A nanobody interface with a Saccharopolyspora DUF402 domain-containing protein

The nanobody covers a surface of the Saccharopolyspora DUF402 domain-containing protein where strands, a helix and the C-terminal tail meet beside a basic loop. Arginines there lie among aromatic and aliphatic side chains. All structures and effects described here come from computation and, though plausible, have not been measured.

Target sequence: MEIVDIIGSQCRQPSGAVSRLDLCRVQSWGLAMERPSPEAPEQETEVIWLLPDLGLRLLRHRPRRRHSRPGPTVFTAARIESDAHSWTATDLLLGLEIGDDGPARIARAEQFAAAVESGALLQREADFALQTIHRTLGEITAHRDVRQWLAHRGIFDPW

Starting nanobody: QVQLVESGGGSVQAGGSLRLSCAASGYTLGDYAMAWFRQAPGKGDERVAVISTGRGFINYADSVKGRFTISQDNAKNTVYLQMNSLKPEDTALYYCASWSEDNIFWDPDNWGQGTQVTVSS

The predicted pose of the binder on its target:
Amino acid sequence: MEIVDIIGSQCRQPSGAVSRLDLCRVQSWGLAMERPSPEAPEQETEVIWLLPDLGLRLLRHRPRRRHSRPGPTVFTAARIESDAHSWTATDLLLGLEIGDDGPARIARAEQFAAAVESGALLQREADFALQTIHRTLGEITAHRDVRQWLAHRGIFDPW
Amino acid sequence: QVQLVESGGGSVQAGGSLRLSCAASGYTLGDYAMAWFRQAPGKGDERVAVISTGRGFINYADSVKGRFTISQDNAKNTVYLQMNSLKPEDTALYYCASWSEDNIFWDPDNWGQGTQVTVSS
Repeated sequence: MEIVDIIGSQCRQPSGAVSRLDLCRVQSWGLAMERPSPEAPEQETEVIWLLPDLGLRLLRHRPRRRHSRPGPTVFTAARIESDAHSWTATDLLLGLEIGDDGPARIARAEQFAAAVESGALLQREADFALQTIHRTLGEITAHRDVRQWLAHRGIFDPW
Repeated sequence: QVQLVESGGGSVQAGGSLRLSCAASGYTLGDYAMAWFRQAPGKGDERVAVISTGRGFINYADSVKGRFTISQDNAKNTVYLQMNSLKPEDTALYYCASWSEDNIFWDPDNWGQGTQVTVSS
């Protein structure tokens, strides 16, 4: 479970690691976060949006060099909860990876299936994840790209 | 062809001020978002300020809030960055960027070449 401290502008990952956020901003649509990429902090920013009304966690790597192409957008089905002080996101494993011009691809289907088989995911969590990813794929396909779909829903980069 | 040309950079002492300009050609400012970025030596790009008259918002990086002001003059097709109370850590190559309507707010579609700002202590 990922835990975000709004006041402290920091995130505790499931591993127990704590990172300070360059951006941590509550929006009408959810929570927007940014941090230096753990793998390449001078070259990339991790952009993380929690979208509770959609049941999704968005992850994207934004390059810190002009003229560099961004990485793909990854949506993961998530159980997102919030109060005045913190937000939590529980990773439900099943995801959707989308490039700017490329086809959408299901992400972590093997991990998802293994977690259902072992009982690490409850059946109601697996049902929610499947319905969420299925709906998300259908909605993105009804638009020209991810950016147009998010803009139609009023979801914008807060800066 | 869209072009963005920055000017107004230079050297100043800490506490000083500079005003950067970004002149756009090949399209008309208005509904598009415009932004200033900076790249300090040996570091990646930092988002500094953004203005979107179409969406009615302006925002700043925390490191420059209260010191920098972004503005837009549509008659001159130009975006400005007024930089006050400059610090040595503001030393960077400053460049502007813009979005087309097809690619609003995700990644800029156009980039300028930049103007150097050097702040000495």

Numbering is sequential along each chain and follows no antibody scheme. Initially, the binder's framework lies along the target loop R64–H67, its CDR2 meets the target's tail, and its CDR3 reaches target R60, R147 and L150. Each mutant is made from, and compared with, the best design so far, called the reference.

1. F57→Y is predicted to strengthen binding. In CDR2, the phenylalanine has no stable partner, whereas tyrosine rests against target W159 and hydrogen-bonds to the backbone of target P158 and W159. The added hydroxyl probably anchors the ring to the tail, outweighing the lost contact between binder F37 and target W159. This mutant becomes the reference.

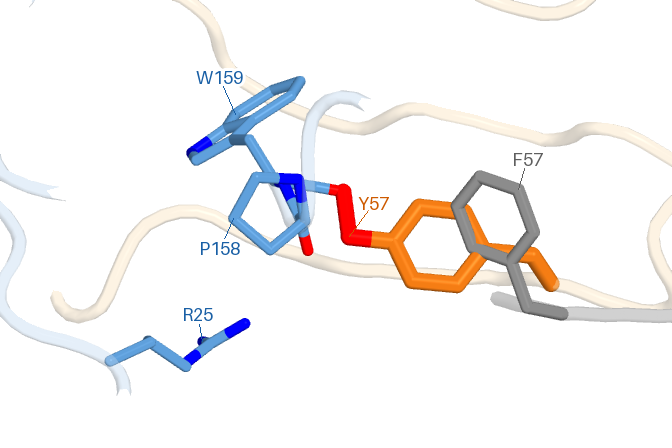
F57→Y beside target R25, P158 and W159, with the old side chain gray, the new one orange and target residues blue. Throughout, dashed lines are the polar contacts of just the one model drawn; the text follows the consensus of the predictions, so the two can differ.

2. With E101→P, predicted affinity is far lower. The CDR3 glutamate forms a salt bridge with target R144, and the mutant cannot be placed reliably on the target. Proline both removes the charge and restricts the backbone, and either effect could be responsible.

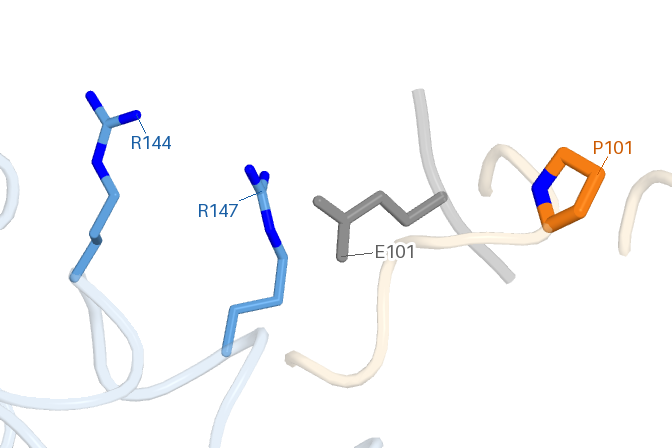
E101→P with target R144 and R147.

3. V50→I/F105→V/W106→Y is predicted to impair binding severely. Binder position 50 still meets target W159. Position 105 trades glancing contacts with target W49, R60 and D157 for packing against R147, L150, A151 and F156, while binder Y106 keeps target R60 and gains contacts that include a hydrogen bond to T73. Framework hydrogen bonds to target E42 and R64 are lost, but the contacts do not clearly explain so large a decline.

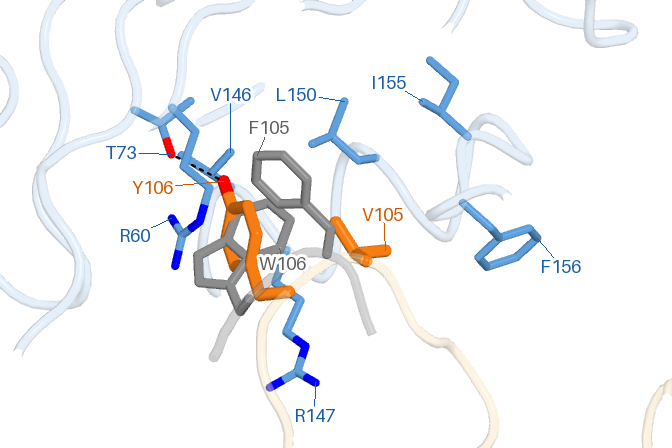
W106→Y and F105→V among target R60, T73, R147, L150 and F156.

4. D102→G/P108→V is predicted to improve binding. Neither CDR3 position contacts the target steadily, before or after, so the effect probably comes through loop shape. Binder W106 moves from target R60 to D157 and W159, and binder D107 gains a salt bridge to target R147, while binder E101 and D109 lose their bridges to target R144 and R147. Both changes enter the reference, their separate contributions unknown.

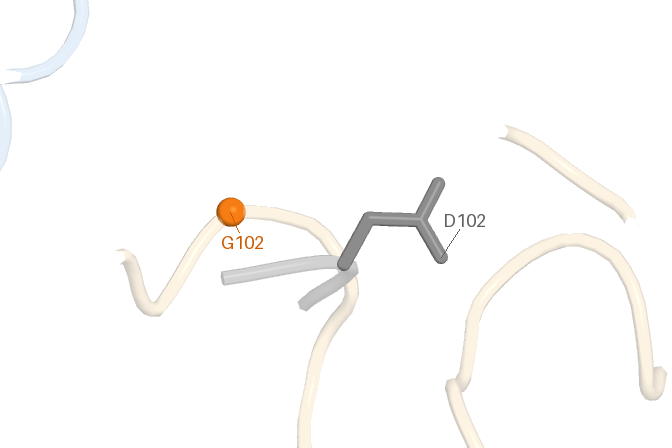
D102→G, with the old binder laid onto the new pose and no target residue close enough to draw.

5. Predicted affinity is much lower for I104→M/F105→V. In the reference, both binder residues lie against target W49, R147 and L150. I104 also makes a backbone hydrogen bond with target D157, and F105 reaches target L58, R60 and V146. Methionine only grazes target D157, and valine target R62, suggesting that the pair no longer fills the hydrophobic patch between strands and helix.

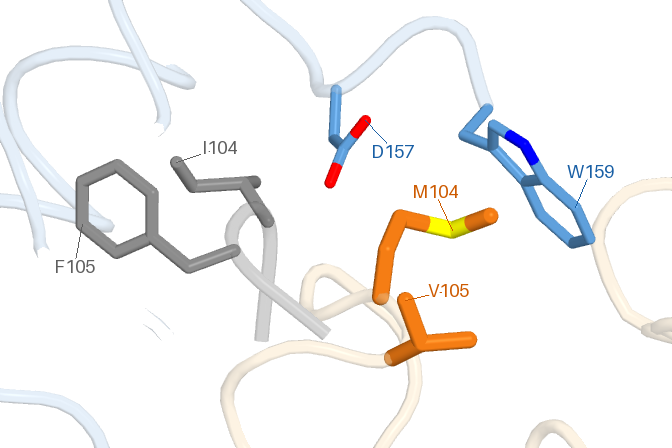
I104→M/F105→V near target D157 and W159, with the old binder laid onto the new pose.

6. R55→V/N59→L is predicted to weaken binding greatly, and no dependable binding mode emerges. In the reference CDR2, R55 merely brushes target F156, but N59 lies against target W159 and hydrogen-bonds to its backbone. Leucine's side chain cannot make that bond, a plausible cause that this pairing does not isolate.

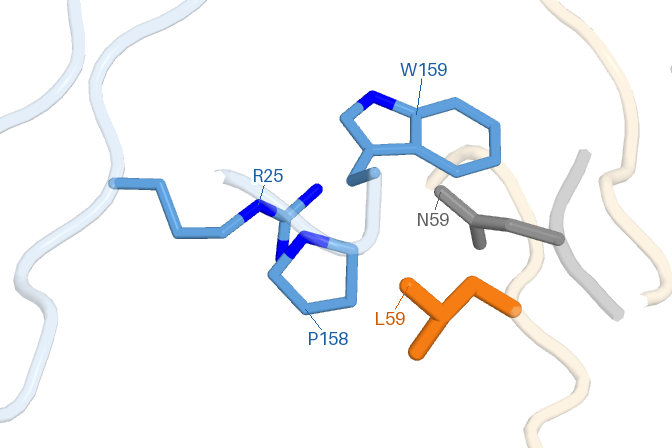
N59→L with target R25, P158 and W159.

7. For R55→E/Y57→F/I104→Q, predicted affinity is far lower, and the binder's placement is uncertain. The changes reverse a charge near target F156, remove the hydroxyl that bonds to the target's tail, and put a polar amide where isoleucine meets the hydrophobic patch. The first mutant suggests that losing the hydroxyl accounts for some of the cost.

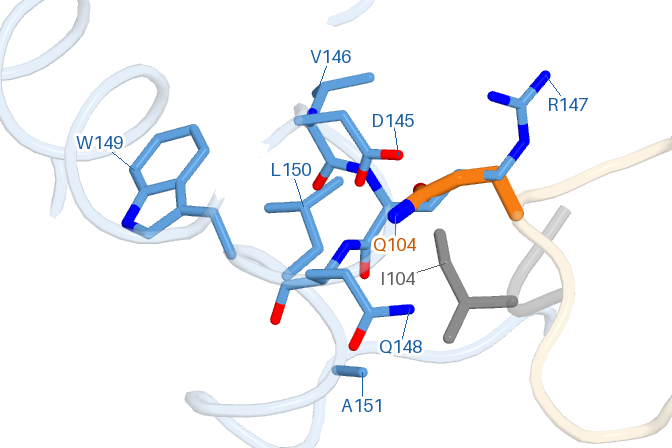
I104→Q laid onto the earlier pose, beside target residues D145 to A151.

8. Y57→W/W106→K/D107→V is predicted to impair binding heavily, leaving no well-defined complex. The binder gives up the Y57 hydroxyl, the W106 ring that lies against target D157 and W159, and the D107 carboxylate that pairs with target R60 and R147. A lysine may also be unwelcome among these arginines, though the causes cannot be separated.

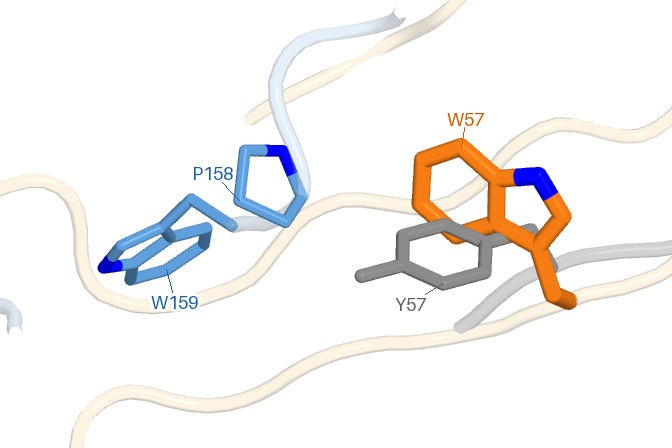
Y57→W laid onto the earlier pose, with target P158 and W159.

9. G54→A leaves predicted affinity essentially unchanged. Neither residue at this CDR2 position has a lasting target contact, so the methyl group seems tolerated but idle. The reference keeps glycine.

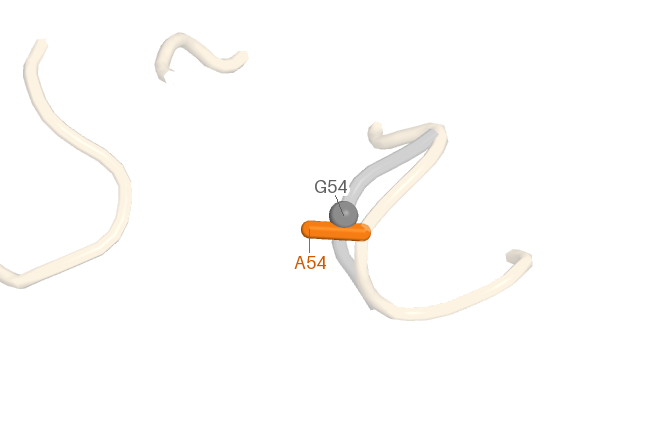
G54→A, with no target residue near enough to be shown.

10. R55→G/Y57→L/I104→D gives much lower predicted affinity. The binder shifts, with G55 making no stable contact and L57 only skimming target F156 instead of bonding to the tail. Binder D104 loses the hydrophobic contacts and retains just a marginal one with target D157. Burying a carboxylate beside target L150 and F156 would probably be costly, although all three changes may contribute.

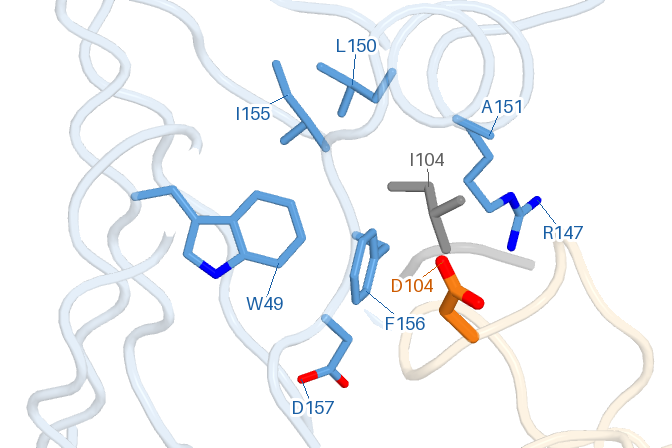
I104→D with target W49, R147, L150, F156 and D157.

11. N59→L/F105→E is predicted to weaken binding sharply. In a shifted pose, binder L59 touches target L23 and W159 but lacks asparagine's hydrogen bond. Binder E105 leaves the hydrophobic patch for a salt bridge with target R62, close to the acidic target residues E34 and D157. Repulsion and lost packing probably outweigh the new ion pair.

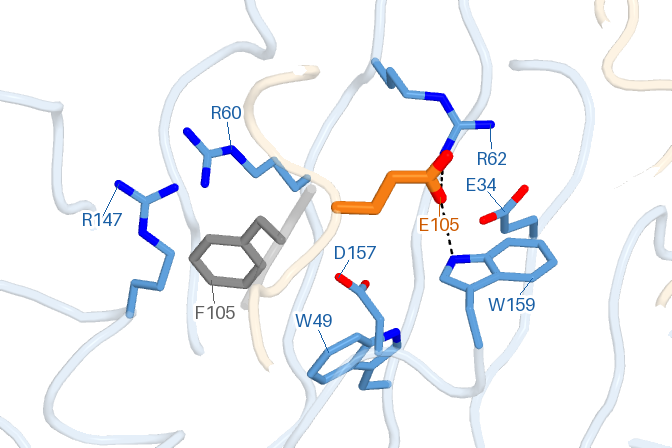
F105→E among target E34, W49, R60, R62 and D157.

12. D107→Q alone makes predicted affinity far lower. The aspartate bridges target R60 and R147, whereas neutral glutamine simply rests against R147. Binder N59 gains a hydrogen bond to target R25 but loses that to W159, binder I104 loses its backbone bond to target D157, and binder F105 parts from target W49. The charge thus appears to hold the surrounding interface in register.

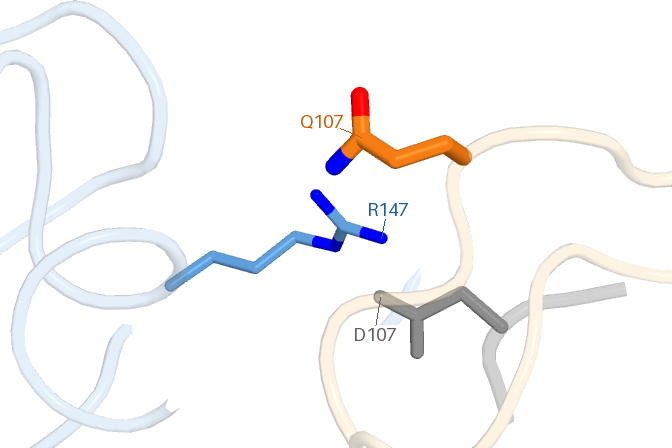
D107→Q beside target R147, with the old binder laid onto the new pose.

13. N103→W/W106→V is predicted to impair binding greatly. Binder W103 makes fuller contact with target R147 than asparagine does, but V106 only grazes target P70 and D157 and no longer reaches W159. Binder R47 and N59 also lose their holds on target D157 and W159, respectively. Bulk at position 106 may therefore help seat the binder against the tail.

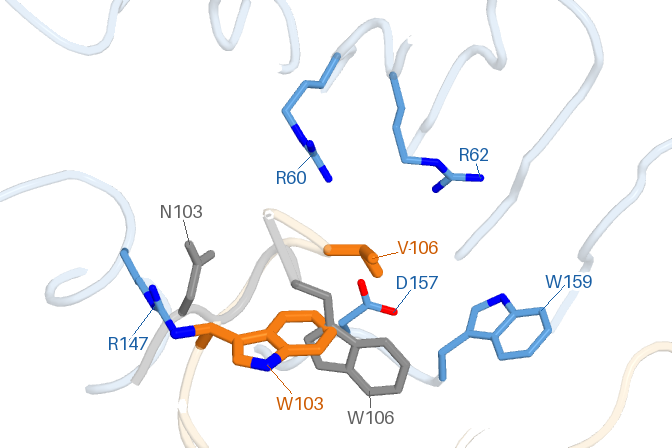
W106→V and N103→W with target R60, R62, R147, D157 and W159.

14. With R55→G/D107→N, predicted affinity is much lower, and the model finds no convincing pose. Asparagine keeps aspartate's size but cannot form salt bridges with target R60 and R147. This agrees with D107→Q in pointing to charge, though the loss of binder R55 may also matter.

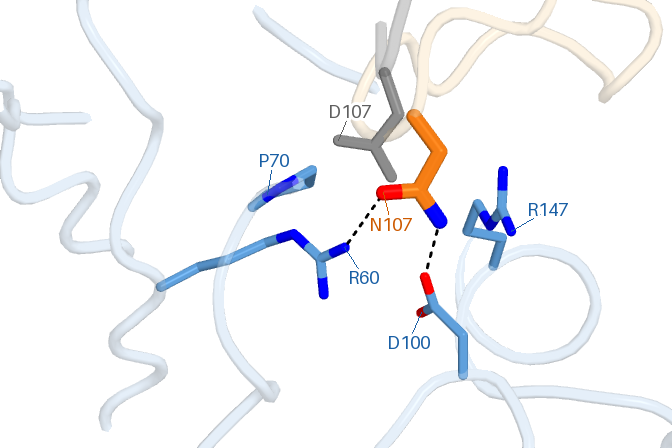
D107→N with target R60, P70, D100 and R147.

15. Predicted affinity is higher with G30→S/R55→K/I104→V. Binder position 30, in CDR1, has no steady contact either way, and K55 brushes target F156 as arginine does. Binder V104 keeps target R147, L150, A151, F156 and the backbone bond with D157, while exchanging W49 for I155. The smaller branched residue may fit better between helix and tail, but no mutant isolates it. All three changes are kept.

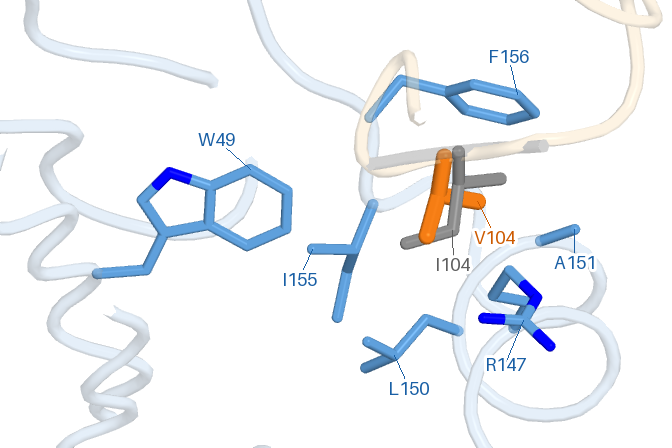
I104→V among target W49, R147, L150, A151, I155 and F156.

The best design carries G30→S/R55→K/F57→Y/D102→G/I104→V/P108→V. Its predicted affinity is far higher than that of the starting nanobody, and its interface is modelled with confidence.

Final nanobody: QVQLVESGGGSVQAGGSLRLSCAASGYTLSDYAMAWFRQAPGKGDERVAVISTGKGYINYADSVKGRFTISQDNAKNTVYLQMNSLKPEDTALYYCASWSEGNVFWDVDNWGQGTQVTVSS

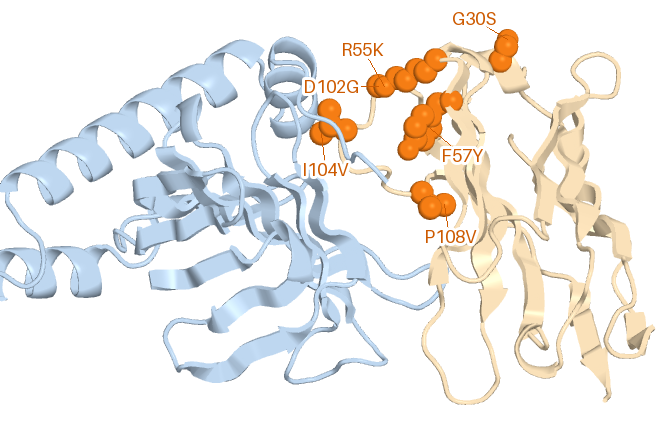
The final complex, with the target pale blue, the binder pale orange and side chains that differ from the start as orange spheres.

The predictions favor a binder that holds the target's tail, fills its hydrophobic patch and pairs with its arginines. At the tail, this means hydrogen-bonding side chains at binder Y57 and N59 and a large aromatic at W106, all around target W159. In the patch, it means a branched hydrophobic residue at binder position 104 beside phenylalanine at 105. Target R60 and R147 call for a negative charge at binder position 107, with the G102/V108 pair apparently supporting a suitable loop shape. The unchanged framework completes the interface, with binder R47 bridging target E34 and D157, and binder D45, Y95 and W111 lining the basic loop.

The predictions argue most directly against neutralizing binder D107, removing the Y57 hydroxyl or placing proline at 101. On the evidence of combined changes only, they also disfavor polar residues or methionine at 104, leucine at 59, and small or charged residues at 105 and 106.